# Reshaping a minibinder against a TfoX domain protein

Our target is a TfoX N-terminal domain-containing protein from Microbacteriaceae: MTDSPSVAFDLLTTQLLDDPDLDVSVTVTGLHVRGRLFAYLDDDALVVDLPRSRAADLVERGVAAPVVAGRAEPKGSWVSIADAEDWPELASEAHQFVGEPAVGMDS

We begin with this 83-residue minibinder: NRERRRRREAIRRIIIIYKILLIRLLIRIADTIKDIPKTRELVKRTGSEEDRRRYIYLTKQLRKYIEKAIEAIIIIKELKEEL

Predicted starting complex, target first:
């Protein structure tokens, strides 16, 4: 039995918040890592900020749908994920991507 | 108005999430506080580098849990003001 999208997102949110090393915070806009938005729930789908090549691959394979205008400027590309079974992996990828300091611009 | 109601409902849900997180952090703080003196005595008794690294790790973890708990308290306060 699958959880509703709202319940699945709350579970994901709680799991990410429970690890203080992940530097996750929550606002009405969505999930942030070090102040940068990386994921949010919209229209029963998880919207995530992923590297452009990864996002394009997921869209090509039909796993994701493109998002033209997200809630904030993305680091890569916003894509929408309808299948909640994919949310933990893809949210983790987005968290790592958005929270990762740029290698050539090491802070 | 529908948009204002939805925003207030989202704020209430986030407050609940942070209250639960705060309770979990407080439990971890209490557990870590109990473990630190035991680990310090073990370092004195054994002198091992492994025990020293665990003691340092526990003190760093305690600091992080406290910082996150303070952050949660501030966020809850700020969110309540938006209601």
């Amino acid at each position: 039995m699958t959880d509703s999208p709202s319940v699945a997102f709350d579970l994901l949110t709680t799991q990410l918040l429970d690890d203080p090393d992940l530097d996750v915070s929550v606002t009405v806009t969505g999930l942030h890592v070090r102040g940068r938005l990386f994921a949010y729930l919209d229209d029963d789908a998880l919207v995530v900020d992923l590297p452009r090549s990864r996002a394009a691959d997921l869209v090509e394979r039909g796993v994701a749908a493109p998002v033209v205008a997200g809630r904030a400027e993305p680091k890569g590309s916003w894509v929408s994920i309808a299948d909640a079974e994919d949310w933990p992996e893809l949210a983790s990828e987005a968290h790592q991507f958005v929270g990762e300091p740029a290698v050539g611009m090491d802070s | 108005n529908r948009e204002r109601r939805r925003r207030r409902e989202a704020i209430r849900r986030i407050i609940i999430i942070y209250k639960i997180l705060l309770i979990r952090l407080l439990i971890r703080i209490a557990d870590t506080i109990k473990d630190i003196p035991k680990t310090r005595e073990l370092v004195k008794r054994t002198g091992s580098e492994e025990d020293r690294r665990r003691y340092i790790y526990l003190t760093k973890q305690l600091r992080k849990y406290i910082e996150k708990a303070i952050e949660a308290i501030i966020i809850i306060k700020e969110l309540k003001e938006e209601l």

The site combines acidic and nonpolar surfaces. The target offers negative charges at D10, D18, D21 and D23, nonpolar side chains at L17, P20 and V28, and a strand running from V24 to T27. The binder's first helix covers most of this ground, while its second sits near target P20. Every structure and every verdict on binding here comes from computation, not experiment.

## Round 1: I11R and K64Q

Our first substitutions in the binder, I11R and K64Q, are predicted to weaken binding. Position 11, in the first helix, only grazes target V28 either way. In the second helix, K64 rests against target P20 and forms a salt bridge with D21, whereas glutamine offers just a hydrogen bond to D21. That loss is a plausible cause, though the substitutions are not tested separately.

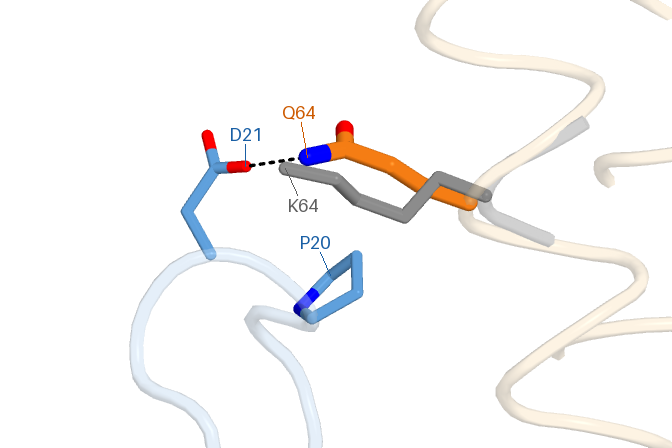
K64Q is shown with the old side chain in gray, the new one in orange, and target P20 and D21 in blue. Only one of the repeated predictions is pictured each time, with dashes for its possible hydrogen bonds; some don't hold up in repeat predictions, and the text doesn't count them.

## Round 2: Y18T and L21W

Next come Y18T and L21W, and predicted binding weakens sharply. Both original residues lie against target L17, and Y18 also packs against target V26 and hydrogen-bonds to its backbone. The variant cannot be placed reliably, so we can only suspect that threonine is too short, tryptophan too bulky, or both.

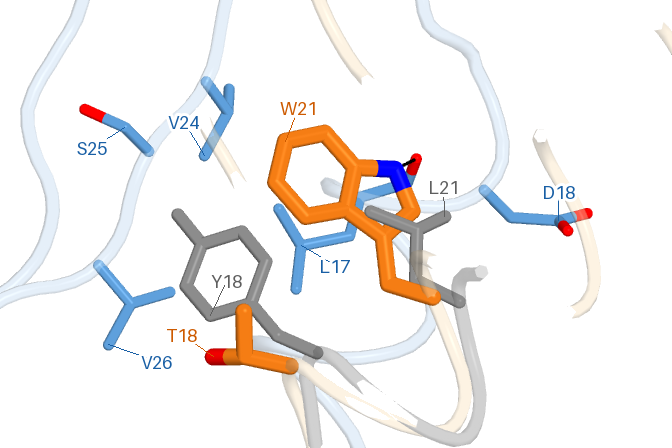
Y18T and L21W appear with target L17, D18, V24, S25 and V26.

## Round 3: R24L

R24L, in the first helix, is predicted to weaken binding. Arginine forms a salt bridge with target D18, which leucine hardly reaches. The likely cost is giving up a charge pair with nothing to replace it.

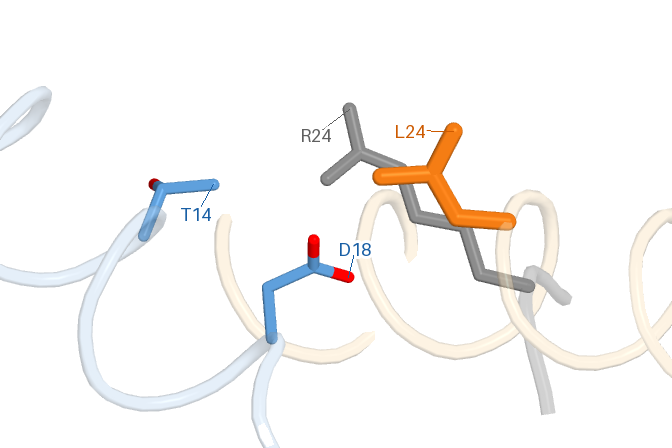
R24L is shown beside target T14 and D18.

## Round 4: K68G

With K68G, in the second helix, modelled binding weakens. Lysine lies against target P20, a nonpolar ring that suits its long hydrocarbon stem. Glycine keeps no lasting contact, and its flexibility may also loosen the helix.

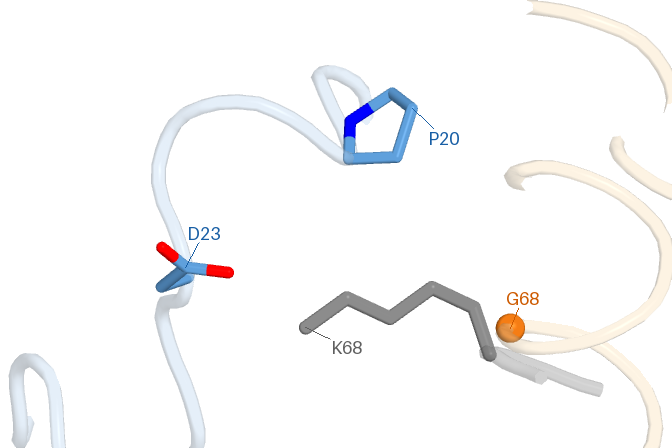
K68G is drawn with target P20 and D23.

## Round 5: L21Q and R24M

Pairing L21Q with R24M leaves predicted binding about the same. Methionine gives up the salt bridge to target D18, much as leucine does. Glutamine, however, still packs against target L17 and adds a hydrogen bond to its backbone, so a gain may be offsetting a loss. The starting sequence remains the best design so far.

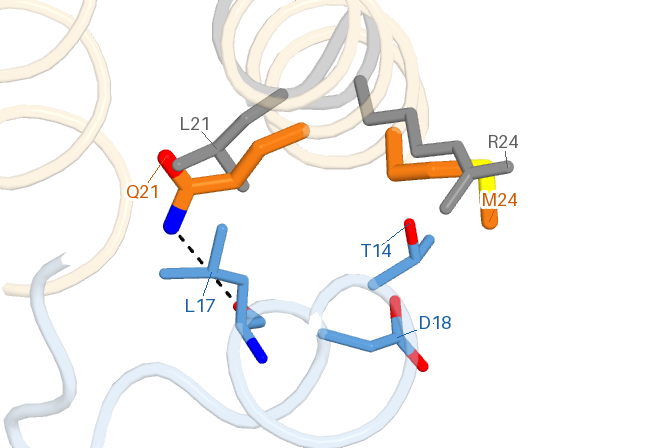
L21Q and R24M appear alongside target T14, L17 and D18.

## Round 6: Y18F

Now consider Y18F, which is predicted to weaken binding greatly. Tyrosine sits against target L17 and V26 and hydrogen-bonds to the V26 backbone; with phenylalanine, no dependable bound arrangement emerges. Only the hydroxyl has gone, which suggests that its bond to the target strand helps hold the binder in position.

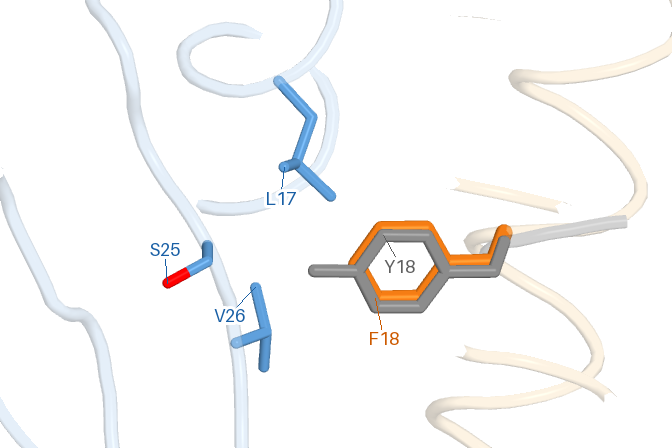
Y18F is shown with target L17, S25 and V26.

## Round 7: A10L and K60R

Together, A10L and K60R are predicted to strengthen binding. In the first helix, alanine scarcely reaches target V28, while the longer leucine packs against it. Position 60 has no stable target contact either way, so added nonpolar packing is the likelier explanation, although neither substitution is isolated. Elsewhere, binder K68 gains a hydrogen bond to the backbone of target V24, and binder K64 loses its packing against target P20. We carry both substitutions forward.

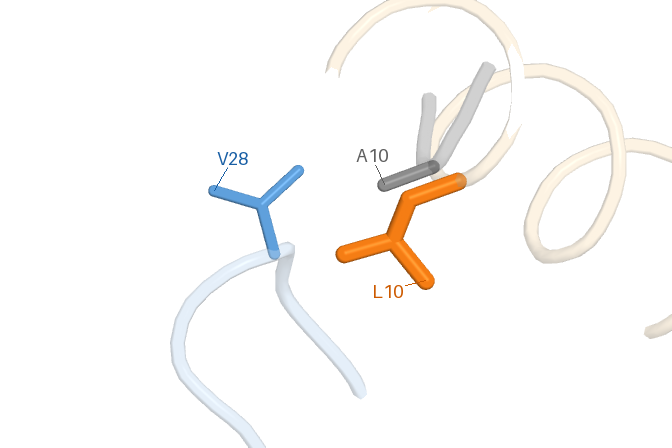
A10L is drawn beside target V28.

## Round 8: L21I

On that new background, L21I strengthens predicted binding. Leucine contacts target L17, and isoleucine contacts both L17 and D18. The two side chains are the same size, but isoleucine branches closer to the backbone, a shape that may fit this helical surface more closely. This becomes the best design so far.

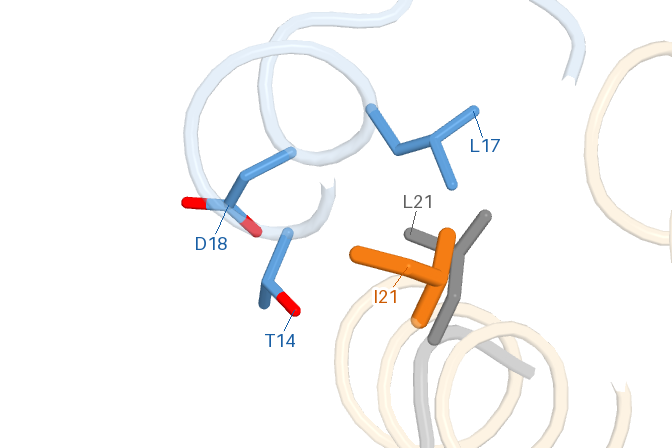
L21I appears with target T14, L17 and D18.

## Round 9: Q61H and E82Q

Q61H and E82Q, both in the second helix, make little difference to predicted binding. Histidine hydrogen-bonds to target D21, which glutamine only brushes, and position 82 has no lasting contact. A new hydrogen bond need not pay off, perhaps because its partners must give up bonds to water. We keep neither substitution.

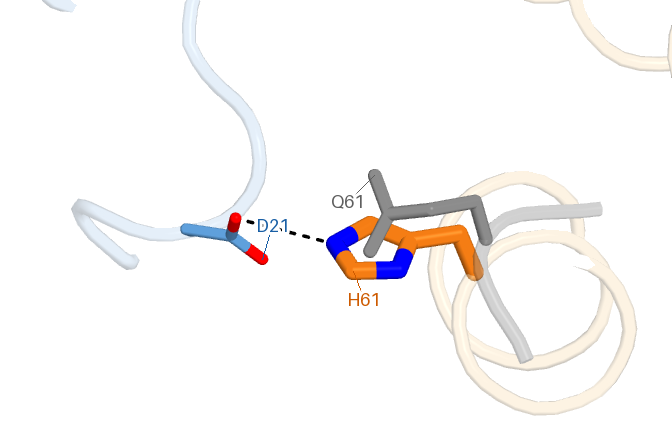
Q61H is shown beside target D21.

## Round 10: K38I and Q61H

When Q61H comes with K38I, modelled binding is essentially unchanged. The hydrogen bond to target D21 returns, while position 38, in the first helix, does not engage the target as lysine or isoleucine. This pair is also set aside.

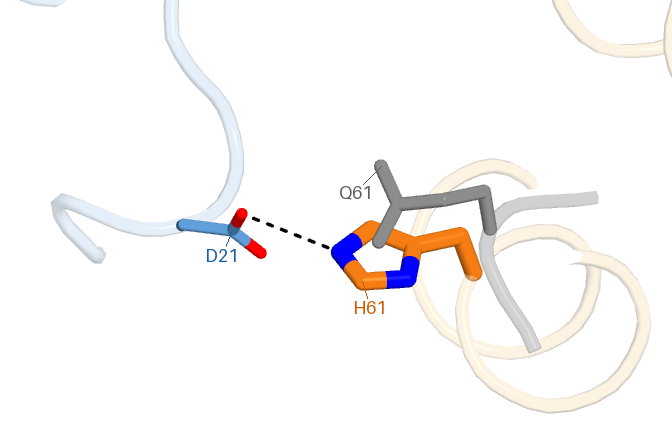
Target D21 is drawn with the binder's Q61H substitution.

## Round 11: R4L and Q61H

Combining R4L with Q61H is predicted to leave binding about level. Position 4 has no persistent contact before or after, and histidine again bonds to target D21. With three different companions giving the same result, that bond appears to add little. The best design so far stands.

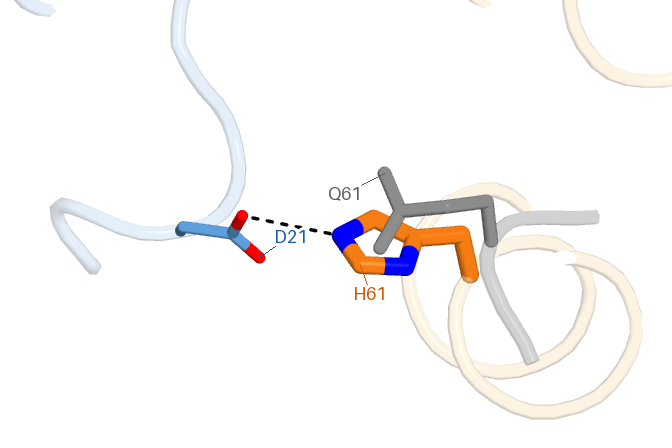
This view shows Q61H and target D21.

## Round 12: K77E and E82Q

With K77E and E82Q, predicted binding holds roughly steady. Neither second-helix position has a stable target contact in either form, which probably explains why even a charge reversal is tolerated. Neither is retained.

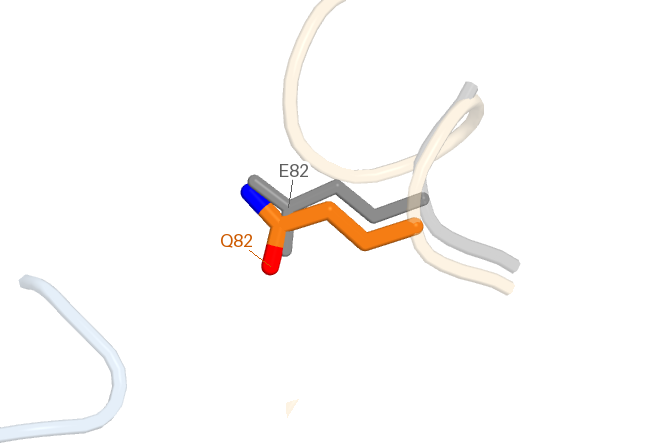
E82Q is shown with no target residue near enough to draw.

## Round 13: R13K and K68Y

R13K with K68Y is predicted to weaken binding severely. Beforehand, R13 forms a salt bridge with target D10 and K68 leans on target P20. Afterward, the binder's placement is too uncertain to read contacts from. A bulky ring at 68 may fit poorly, but we cannot assign the loss to either substitution.

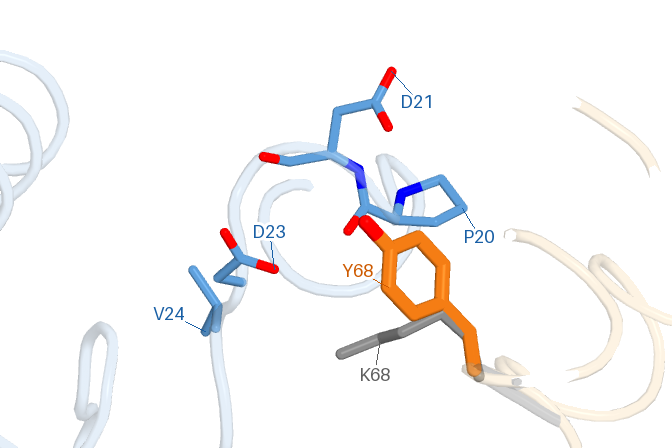
K68Y, with the variant laid onto the earlier design's pose, appears with target P20, D21, D23 and V24.

## Round 14: R13K and I14V

Here R13K comes with I14V, and modelled binding weakens. Lysine keeps the salt bridge to target D10, packs against it and hydrogen-bonds to target S6. Isoleucine at 14 spans target V26, T27 and V28, but the smaller valine holds only V26. Binder R7 and I11 also lose their packing against target V28, as does binder I17 against target T14. Thinner packing seems the likely cause, though either substitution could contribute.

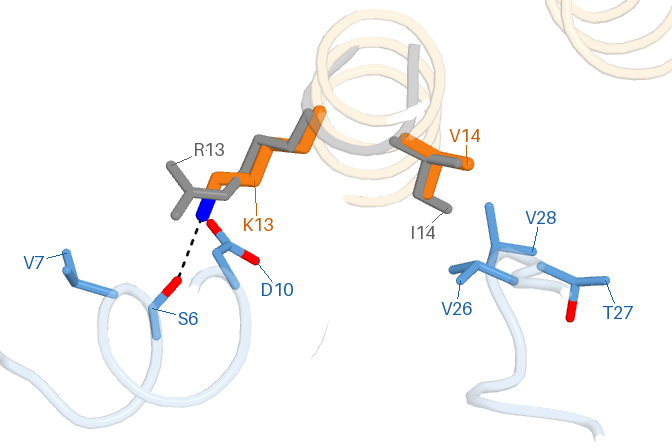
R13K and I14V are drawn with target S6, V7, D10, V26, T27 and V28.

## Round 15: R28L

The prediction for R28L is weaker binding. From the first helix, arginine grips target D18 through both a salt bridge and a hydrogen bond to its backbone. Leucine can form neither and makes no lasting contact, which probably accounts for the decline.

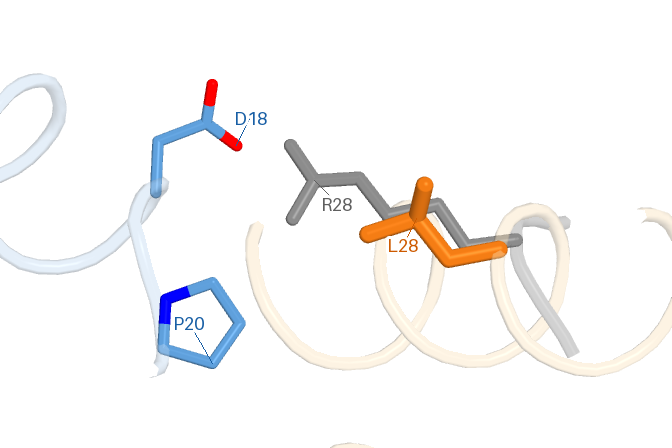
R28L appears beside target D18 and P20.

## Round 16: I20T

I20T has no appreciable effect on predicted binding. Although binder position 20 lies in the first helix, neither isoleucine nor threonine consistently touches the target, so the change in size and polarity seems to matter little. We keep isoleucine.

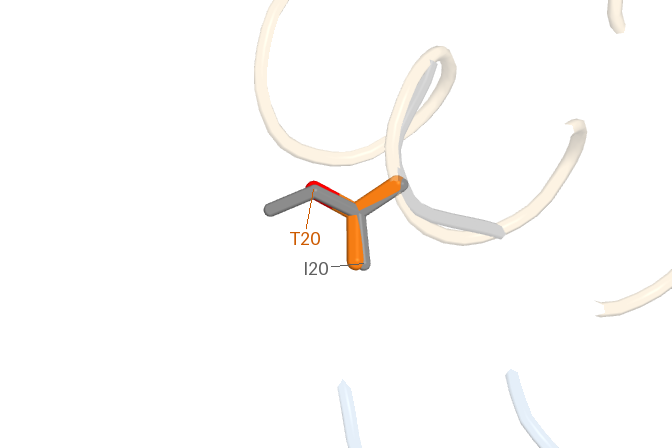
I20T is shown without target residues, as none lies close enough.

## What this target wants from a binder

The best design overall carries A10L, L21I and K60R, and is predicted to bind more strongly than the start: NRERRRRRELIRRIIIIYKIILIRLLIRIADTIKDIPKTRELVKRTGSEEDRRRYIYLTRQLRKYIEKAIEAIIIIKELKEEL

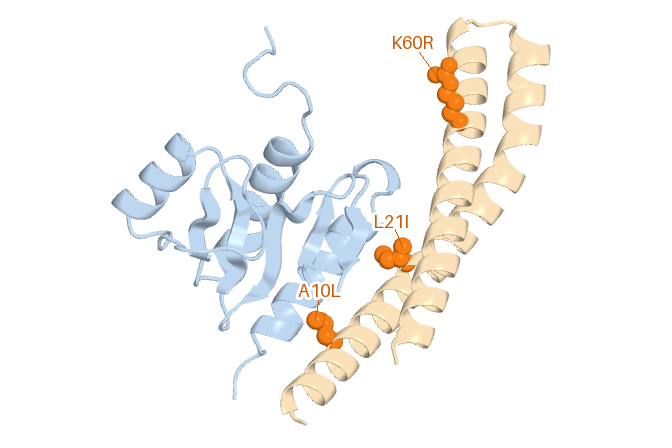
The final complex shows the target in pale blue and the binder in pale orange, with side chains that differ from the start as orange spheres.

This interface is modelled with confidence, and the first helix carries most of it. The predictions favor tyrosine at binder position 18, where its hydroxyl can reach the backbone of target V26. Around it they favor well-fitted nonpolar side chains: isoleucine at 21 against target L17 and D18 and, judging from paired substitutions, isoleucine at 14 along the strand and leucine at 10 against target V28. Binder R7, I11 and I17 extend that packing.

Toward the target's acidic residues, the predictions favor positive charges. Binder R24 and R28 pair with target D18, binder R13 with target D10, and binder K64 with target D23, in place of its original partner D21. Binder K64, Y65 and K68 also gather around target P20.

The predictions argue against removing the hydroxyl at binder position 18, replacing the arginine at 24 or 28 with leucine, or putting glycine at 68. Less directly, they caution against shrinking 14, neutralizing 64 or placing tyrosine at 68. An added hydrogen bond from position 61 appears to bring little, as do substitutions confined to positions away from the interface.